# Changing a nanobody's interface with a rhodanese-like protein

The starting design was a nanobody (VHH) modeled against a rhodanese-like domain-containing protein from Roseobacteraceae. Every structure and binding outcome here was computed, not measured. Residues are numbered sequentially along each chain, without an antibody numbering scheme.

Target sequence: MLEFLEIFVGDGQGLLVDARMPDVYAAATLPGAVNLPAQTLRADNPYRDDLLTALGVRNGDHAGAFDLMFFGAGADDQDAPNALRSLLETGYPATKLKYYRGGMDNWRALGLTVAGKL

Starting design: QVQLQESGGGLVQAGGSLRLSCAASGYDFKPYFTGWYRQAPGKEREFVAAIRNGGRTDYADSVKGRFTISRDNAKNTVYLQMNSLKPEDTAVYYCAAISRDNLGLFYWGQGTQVTVSS

Computed backbone of the complex, before any changes:
Amino acid sequence: MLEFLEIFVGDGQGLLVDARMPDVYAAATLPGAVNLPAQTLRADNPYRDDLLTALGVRNGDHAGAFDLMFFGAGADDQDAPNALRSLLETGYPATKLKYYRGGMDNWRALGLTVAGKL
Amino acid sequence: QVQLQESGGGLVQAGGSLRLSCAASGYDFKPYFTGWYRQAPGKEREFVAAIRNGGRTDYADSVKGRFTISRDNAKNTVYLQMNSLKPEDTAVYYCAAISRDNLGLFYWGQGTQVTVSS
């Protein structure tokens, strides 16, 4: 997991994505993570297509889309699974989607450094 | 609060060039994506070009080879160099940006008019 995350983010081919709400993300997250709250990927978001463009989707073409590794609070949290489900509904390739189920709980349990205000 | 200020629009003859600027301001702004969109009268807003953190760029097919997006991180400014302008490029050009700290929240500029005459 750690070696994969270093390669995944460090090579610029993927994004490590915190699917939690922005206030929780700001307080503590995985180093290098961006925030994409799961609810913003729902079909009722009028800016969802613009968000897909920001992720590298062009006119339904996913060749340039980022590889995404989603995480949330932990294994029982639904933020990351909901984000993944929503992206699959838009046609985002499953091969470009990864899930770190352990999330913040597992990261902290391993004693690893977190990013954020504290 | 993030604010985007576009500049550089105007009237130009076909075949000419313009450079648009999008200056971002606001505390703690960490851009993930800055892009240009345009909207001609009676048409839907369309994607033009984008630059992401790390320098990766993307262009609409209609502008490839004619437009170049670039970023000056010291000035917090993104540029759109528009060459070989055509009357079909006439539109209001909008700058849009997304912070790394909430990819679901778009910031939009007020727009700048570009008019290409024959």
């Amino acid at each position: 997991m750690l070696e994969f995350l270093e390669i995944f983010v460090g090579d610029g081919q993927g994004l490590l994505v915190d699917a939690r709400m922005p206030d929780v993300y700001a307080a503590a997250t995985l180093p290098g993570a961006v925030n994409l709250p799961a609810q913003t990927l729902r079909a009722d978001n009028p800016y969802r297509d613009d968000l897909l463009t920001a992720l590298g989707v062009r006119n339904g073409d996913h060749a340039g889309a980022f590889d995404l590794m989603f995480f949330g609070a932990g294994a029982d949290d639904q933020d990351a699974p909901n984000a993944l489900r929503s992206l699959l509904e838009t046609g985002y390739p499953a091969t470009k989607l990864k899930y770190y189920r352990g999330g913040m709980d597992n990261w902290r349990a391993l004693g690893l450094t977190v990013a954020g205000k504290l | 609060q993030v604010q985007l200020q576009e500049s550089g629009g105007g009237l130009v003859q076909a075949g000419g060039s313009l450079r648009l600027s999008c200056a971002a301001s606001g505390y703690d702004f960490k851009p993930y994506f800055t892009g240009w969109y345009r909207q001609a009268p009676g048409k839907e807003r369309e994607f033009v070009a984008a630059i992401r953190n790390g320098g990766r760029t993307d262009y609409a097919d209609s502008v490839k080879g004619r437009f170049t997006i670039s970023r000056d991180n010291a000035k917090n400014t993104v540029y759109l160099q528009m060459n070989s302008l055509k009357p079909e490029d006439t539109a209001v050009y909008y700058c849009a940006a997304i912070s790394r700290d909430n990819l679901g929240l778009f910031y939009w500029g007020q727009g700048t008019q570009v008019t290409v005459s024959s």

The nanobody's CDR3 loop lay along the target's Val34–Leu36 strand, with residues 100 and 103 making backbone hydrogen bonds to target Asn35. Tyr32 and Phe33 of CDR1 rested against Ala54 in a target helix, while CDR2 reached the target's Arg58, Gly64 and Phe66. The framework also took part, with Arg45 forming a salt bridge to target Asp50.

Each variant was made from the running best, initially this design, and compared with it. All changes were in the nanobody.

## Ile98Val, Arg100Lys and Asp101Asn

In CDR3, Ile98 only grazed target Ala54. Arg100 lay against target Val34 and hydrogen-bonded to the backbone of Gly32 and Asn35, while Asp101 hydrogen-bonded to target Tyr25.

Predicted affinity decreased sharply, and the starting design stayed. No reliable pose emerged, so these conservative changes could not be judged separately.

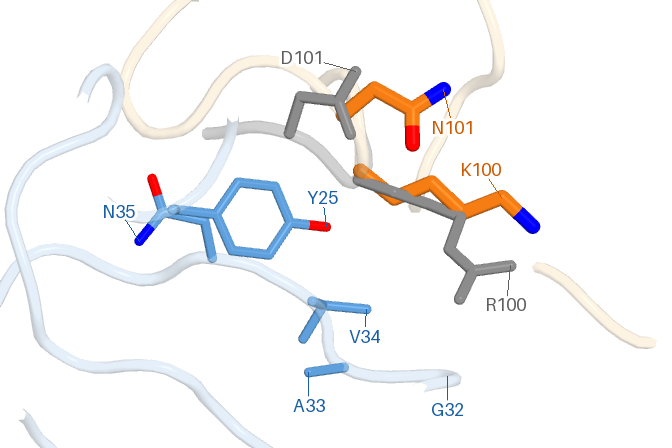
Arg100Lys and Asp101Asn, overlaid on the earlier pose near target Tyr25, Val34 and Asn35, with old side chains gray, new ones orange and target residues blue. Each close-up shows one of several predicted models, with close polar atoms joined by dashes; only those that persist from model to model count as bonds in the text.

## Asp58Ser, Leu103Arg and Gly104Glu

Asp58 in CDR2 touched target Arg58. In CDR3, Leu103 packed along the target's Val34–Leu36 strand, and Gly104 brushed Leu36, Pro37 and Thr40.

The predicted effect was strongly negative, and the variant, which had no dependable pose, was dropped. Placing charges beside a largely nonpolar surface may have been costly, though no single change could be blamed.

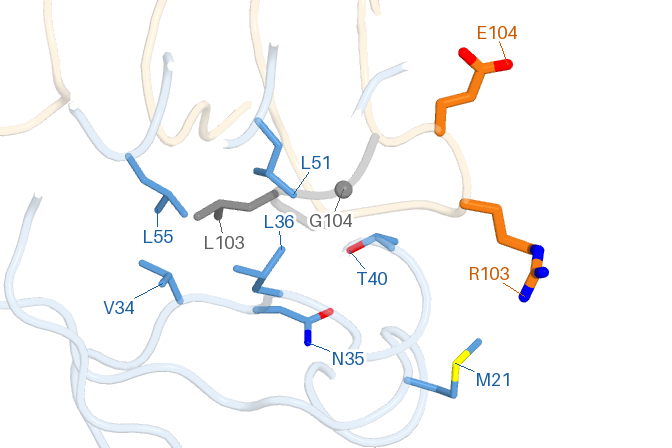
Leu103Arg and Gly104Glu, overlaid on the earlier pose near target Val34, Leu36 and Thr40.

## Leu103Phe

Here the leucine lying against the target's Val34–Leu36 strand was replaced on its own.

Predicted affinity increased, making this the running best. Phe103 kept the strand contacts and also reached target Leu51 and Leu55, so fuller coverage of that hydrophobic patch probably helped in this design. Elsewhere, Phe33 gained contact with target Thr53, and Asn102 lost contact with target Pro37.

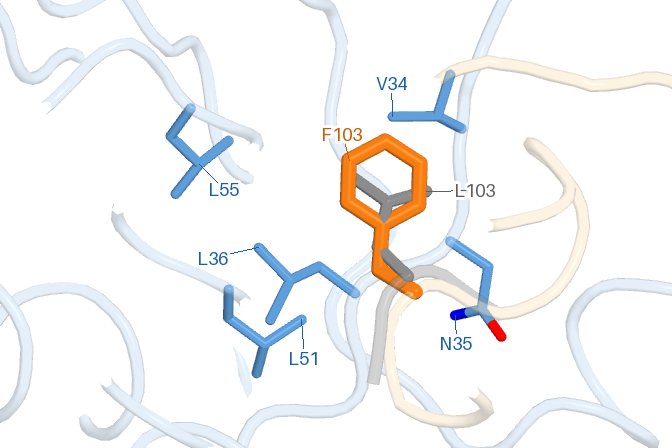
Leu103Phe beside target Val34, Leu36, Leu51 and Leu55.

## Arg100Ser, Asp101Ser and Gly104Asn

Arg100 lay on target Val34 and hydrogen-bonded to the backbone of Gly32, Ala33 and Asn35. Asp101 engaged target Tyr25, and Gly104 skimmed target Pro37 and Thr40.

Predicted affinity was much lower, with no convincing pose, and the changes were discarded. Shortening two contact residues while replacing a flexible glycine may have unsettled CDR3.

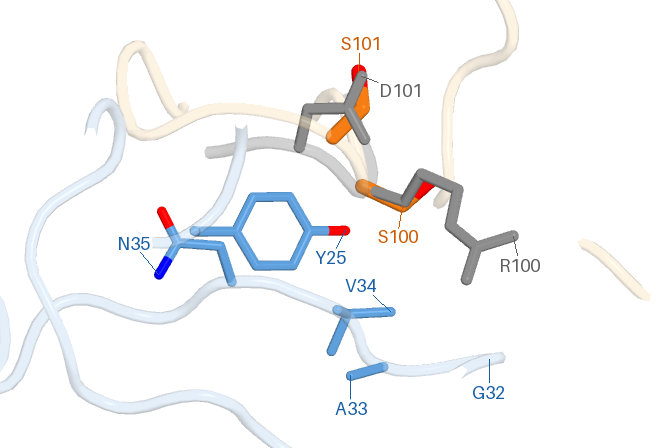
Arg100Ser and Asp101Ser, overlaid on the earlier pose near target Tyr25, Val34 and Asn35.

## Tyr32Phe

In the running best, Tyr32 of CDR1 sat against target Leu15 and Phe66. This change removed only its hydroxyl.

The predicted effect was positive, and Phe32 was carried forward. It touched the same residues, so the contacts did not explain the gain. One possibility is that the ring no longer brought a polar group into a hydrophobic spot.

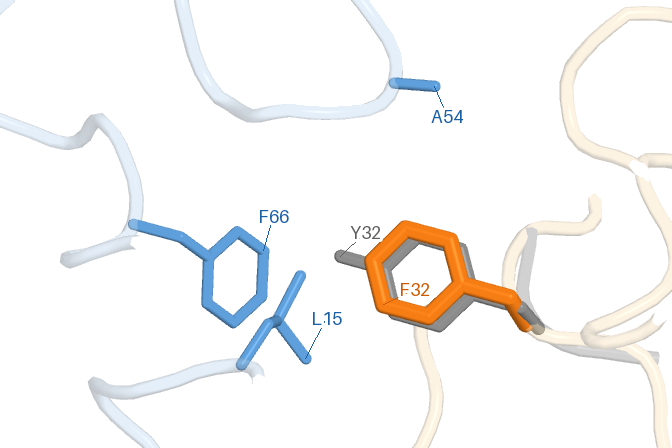
Tyr32Phe beside target Leu15, Ala54 and Phe66.

## Phe32Ile

Next, the ring resting on target Leu15 and Phe66 gave way to a smaller, branched side chain.

Predicted affinity decreased steeply, so Phe32 stayed. The variant could not be placed reliably. Since isoleucine is also hydrophobic, the site probably needed the reach or flat shape of a ring.

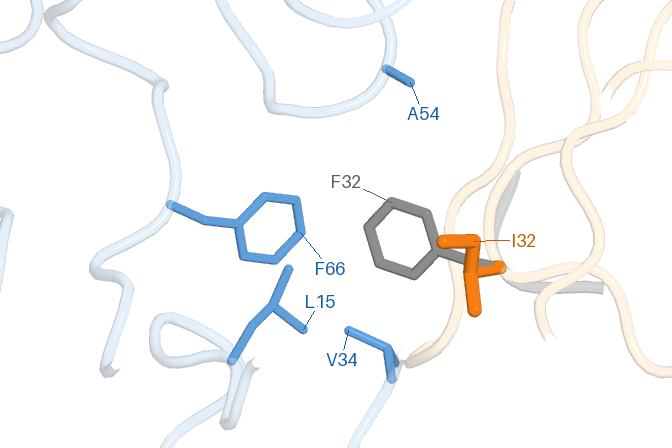
Phe32Ile, overlaid on the earlier pose near target Leu15, Val34, Ala54 and Phe66.

## Arg100Lys, Phe103Leu and Leu105Lys

Arg100 touched target Val34 and bonded to the backbone of Gly32 and Asn35. Phe103 spanned the target's strand, Leu51 and Leu55, while Leu105 had no lasting target contact.

Predicted affinity was about the same, and the running best stood. Lys100 lost the Gly32 bond, Leu103 fell short of Leu51 and Leu55, and Lys105 made no steady contact. The backbone bonds to Asn35 survived and Asn102 regained target Pro37, which may have limited the cost.

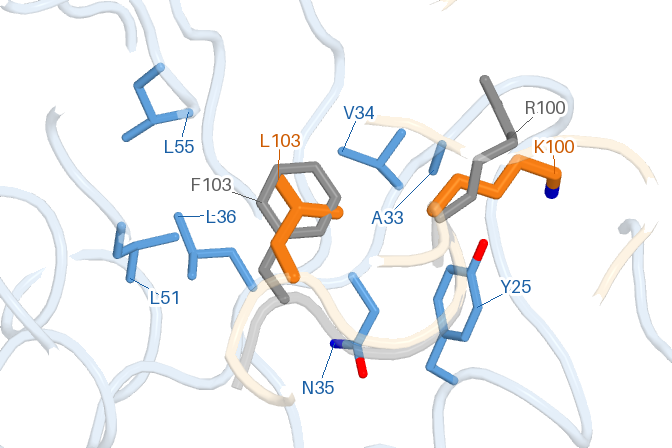
Phe103Leu and Arg100Lys beside target Val34, Asn35, Leu36, Leu51 and Leu55.

## Asp101Asn

Asp101 leaned on target Tyr25 and hydrogen-bonded to it. Asparagine offered a similar shape without the charge.

The predicted effect was neutral, and the change was not kept. Asn101 preserved both interactions, suggesting that they did not require a negative charge.

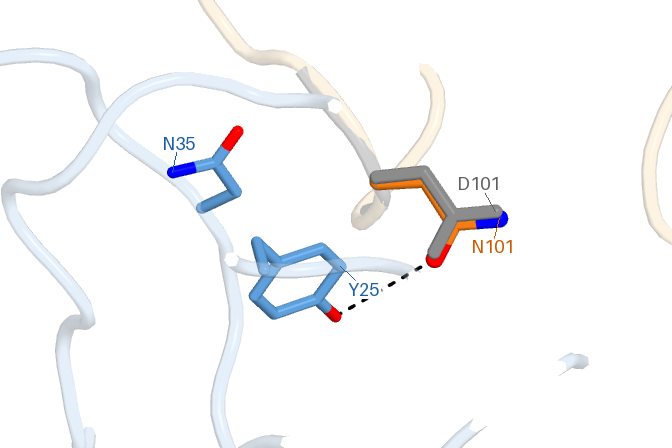
Asp101Asn beside target Tyr25 and Asn35.

## Arg100Lys

Arg100, with its Val34 contact and bonds to the target's Gly32 and Asn35 backbone, was now changed alone.

Predicted affinity barely moved, leaving the running best in place. Lys100 traded the Gly32 bond for one to target Tyr25 and kept the rest, so either long, basic side chain seemed adequate. With Asp101Asn also tolerated, the first variant's loss may have come from Ile98Val or the combination, although the surrounding sequence had since changed.

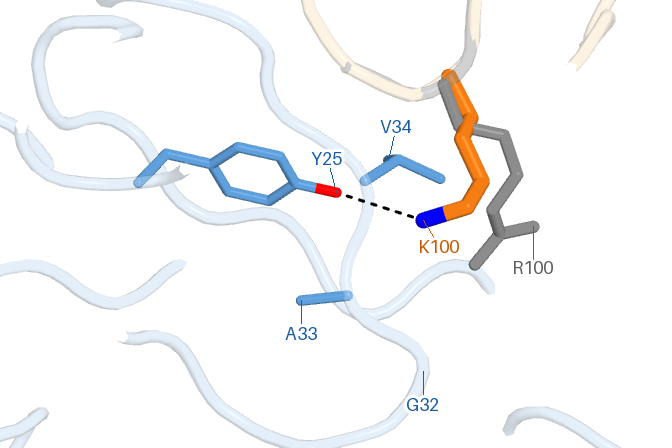
Arg100Lys beside target Tyr25, Gly32, Ala33 and Val34.

## Thr57Leu

Thr57 in CDR2 had no persistent contact with the target.

Predicted affinity was essentially unchanged, and the variant was set aside. Leu57 was no more engaged, which probably explained the lack of effect.

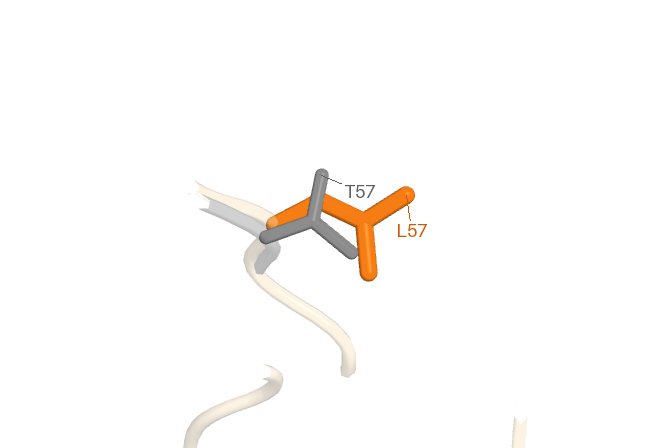
Thr57Leu, with no target residue near enough to be drawn.

## Thr57Leu, Arg100Lys and Phe103Leu

Three previously tried changes were combined. Thr57 was clear of the target, while Arg100 and Phe103 held its strand around Asn35, also reaching Gly32 and the Leu51/Leu55 patch, respectively.

Predicted affinity was higher, and all three changes entered the running best. Leu57 still made no steady contact. Lys100 and Leu103 kept the strand but gave up those further contacts, and Asp101 lost its hydrogen bond to target Tyr25. Meanwhile, Phe32 gained target Ala54 and Leu55, and Arg52 gained target Gly56.

The nanobody may have settled differently, with Phe32 taking over Leu55 from residue 103. Since each change had appeared in a neutral variant, none could take the credit alone.

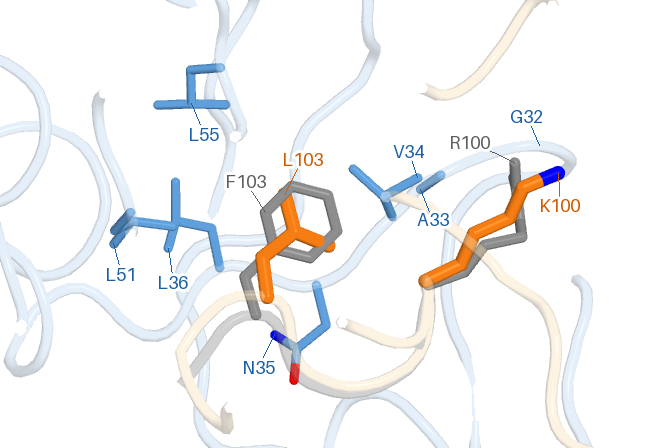
Phe103Leu and Arg100Lys beside target Gly32, Val34, Leu36, Leu51 and Leu55.

## Leu103Arg

The restored Leu103 again lay along the target's Val34–Leu36 strand, bonded to the Asn35 backbone.

This change had a large negative predicted effect and was rejected. No trustworthy pose was found. Both leucine and phenylalanine had suited the site, so the likely problem was burying a charge among nonpolar target side chains. That could also account for the earlier triple variant containing Arg103.

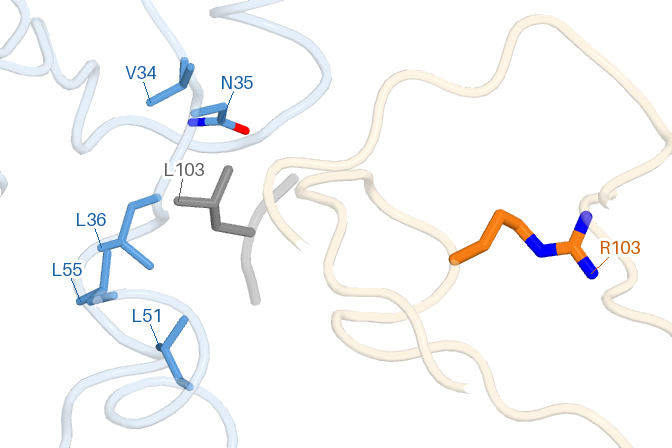
Leu103Arg, overlaid on the earlier pose near target Val34, Leu36, Leu51 and Leu55.

## Phe32Ile in the updated design

Phe32 now touched target Leu15, Ala54, Leu55 and Phe66 when isoleucine was tried again.

Predicted affinity was far lower, and the ring was retained. Ile32 only skimmed target Leu15 and Val34, apparently too short to fill the site. Framework Lys64 also came close to the like-charged target Arg58.

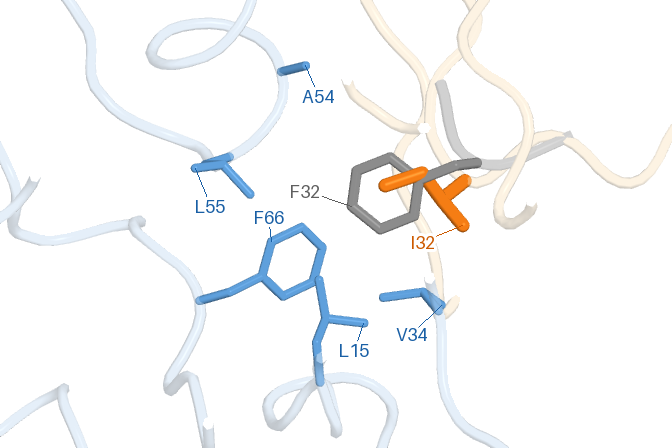
Phe32Ile beside target Leu15, Val34, Ala54, Leu55 and Phe66.

## Lys30Gln

Lys30 in CDR1 made no sustained contact with the target.

The predicted effect was negligible, and Lys30 stayed. Gln30 formed no steady contact either, suggesting that the positive charge contributed little.

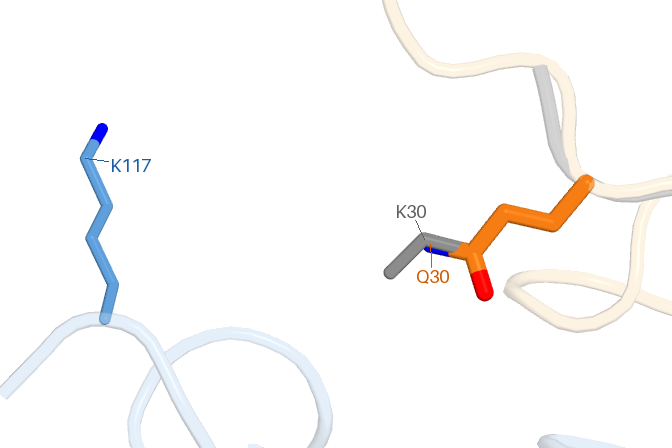
Lys30Gln with target Lys117.

## Lys30Glu, Phe33Leu and Asp58His

Lys30 was unengaged, Phe33 rested on target Ala54, and the nanobody's Asp58 now formed a salt bridge with the target's Arg58.

Predicted affinity decreased greatly, and the variant was abandoned without a reliable pose. Losing the ring or the acidic partner for Arg58 could have mattered, but neither was separated from the charge reversal at position 30.

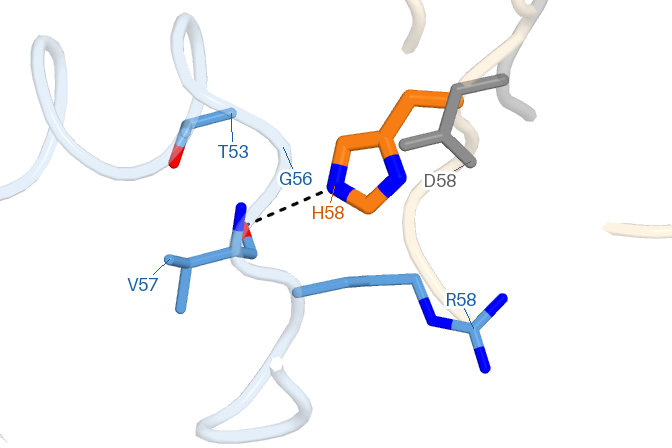
Asp58His near target Thr53, Gly56, Val57 and Arg58.

## Arg56Phe

Arg56 in CDR2 lay against target Phe66 and hydrogen-bonded to Gln13 and the Gly64 backbone.

Predicted affinity increased, and this became the running best. Phe56 gave up those bonds and packed against target Gly12 and Phe66. The nanobody's Arg52 took over the Gly64 bond and leaned on Ala54, releasing Phe66 and its bonds to the Thr53 and Ala54 backbone. A ring probably suited the surface of a glycine and another aromatic residue, with Arg52 covering part of the lost polar role.

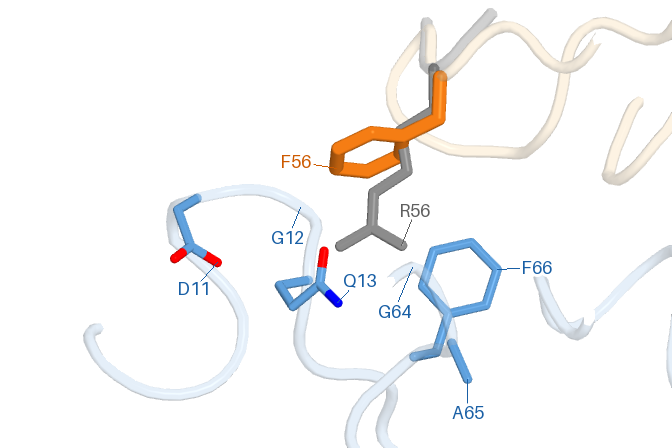
Arg56Phe beside target Gly12, Gln13, Gly64 and Phe66.

## Lys100Thr, Asp101Ala and Leu103Arg

Lys100 and Leu103 held the target strand around Asn35, while Asp101 touched target Tyr25.

The predicted effect was heavily negative, with no credible pose, and the running best was kept. Leu103Arg had been damaging alone and could explain this result, leaving the other changes unresolved.

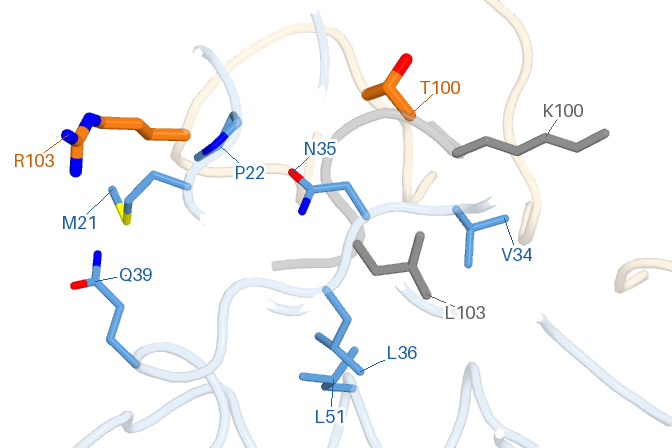
Leu103Arg and Lys100Thr, overlaid on the earlier pose near target Val34, Asn35, Leu36 and Leu51.

## The final design

The best design overall carried Tyr32Phe, Arg56Phe, Thr57Leu and Arg100Lys, with position 103 back at leucine. Its predicted affinity was far higher than the starting design's, and its interface was modeled with confidence.

Final sequence: QVQLQESGGGLVQAGGSLRLSCAASGYDFKPFFTGWYRQAPGKEREFVAAIRNGGFLDYADSVKGRFTISRDNAKNTVYLQMNSLKPEDTAVYYCAAISKDNLGLFYWGQGTQVTVSS

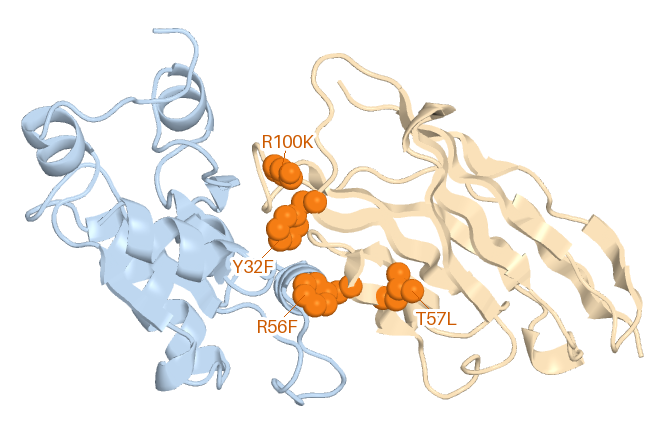
The whole final complex, with the target pale blue, the nanobody pale orange and side chains that differ from the start as orange spheres.

## What this target wants from a binder

The predictions favored aromatic rings on either side of target Phe66: Phe32, which also covered Leu15, Ala54 and Leu55, and Phe56, which reached Gly12. They also favored a CDR3 bonded to the target's Asn35 backbone, with a hydrophobic leucine or phenylalanine at 103 and a long lysine or arginine at 100. Aspartate and asparagine both served at 101, beside target Tyr25.

Further modeled support came from the nanobody's Phe33, Phe47, Arg52 and Phe106 along the target helix, Arg45 paired with target Asp50, Tyr59 bonded to target Arg58, and Asn102 against target Pro22 and Pro37. None of these was changed alone. Positions 30 and 57 made no steady contact and tolerated the single changes tried.

The clearest things to avoid, according to the predictions, were isoleucine at 32 and arginine at 103. Combinations that shortened residues 100 and 101 or replaced Gly104 or Asp58 also had much lower predicted affinity, though the individual culprits remained uncertain.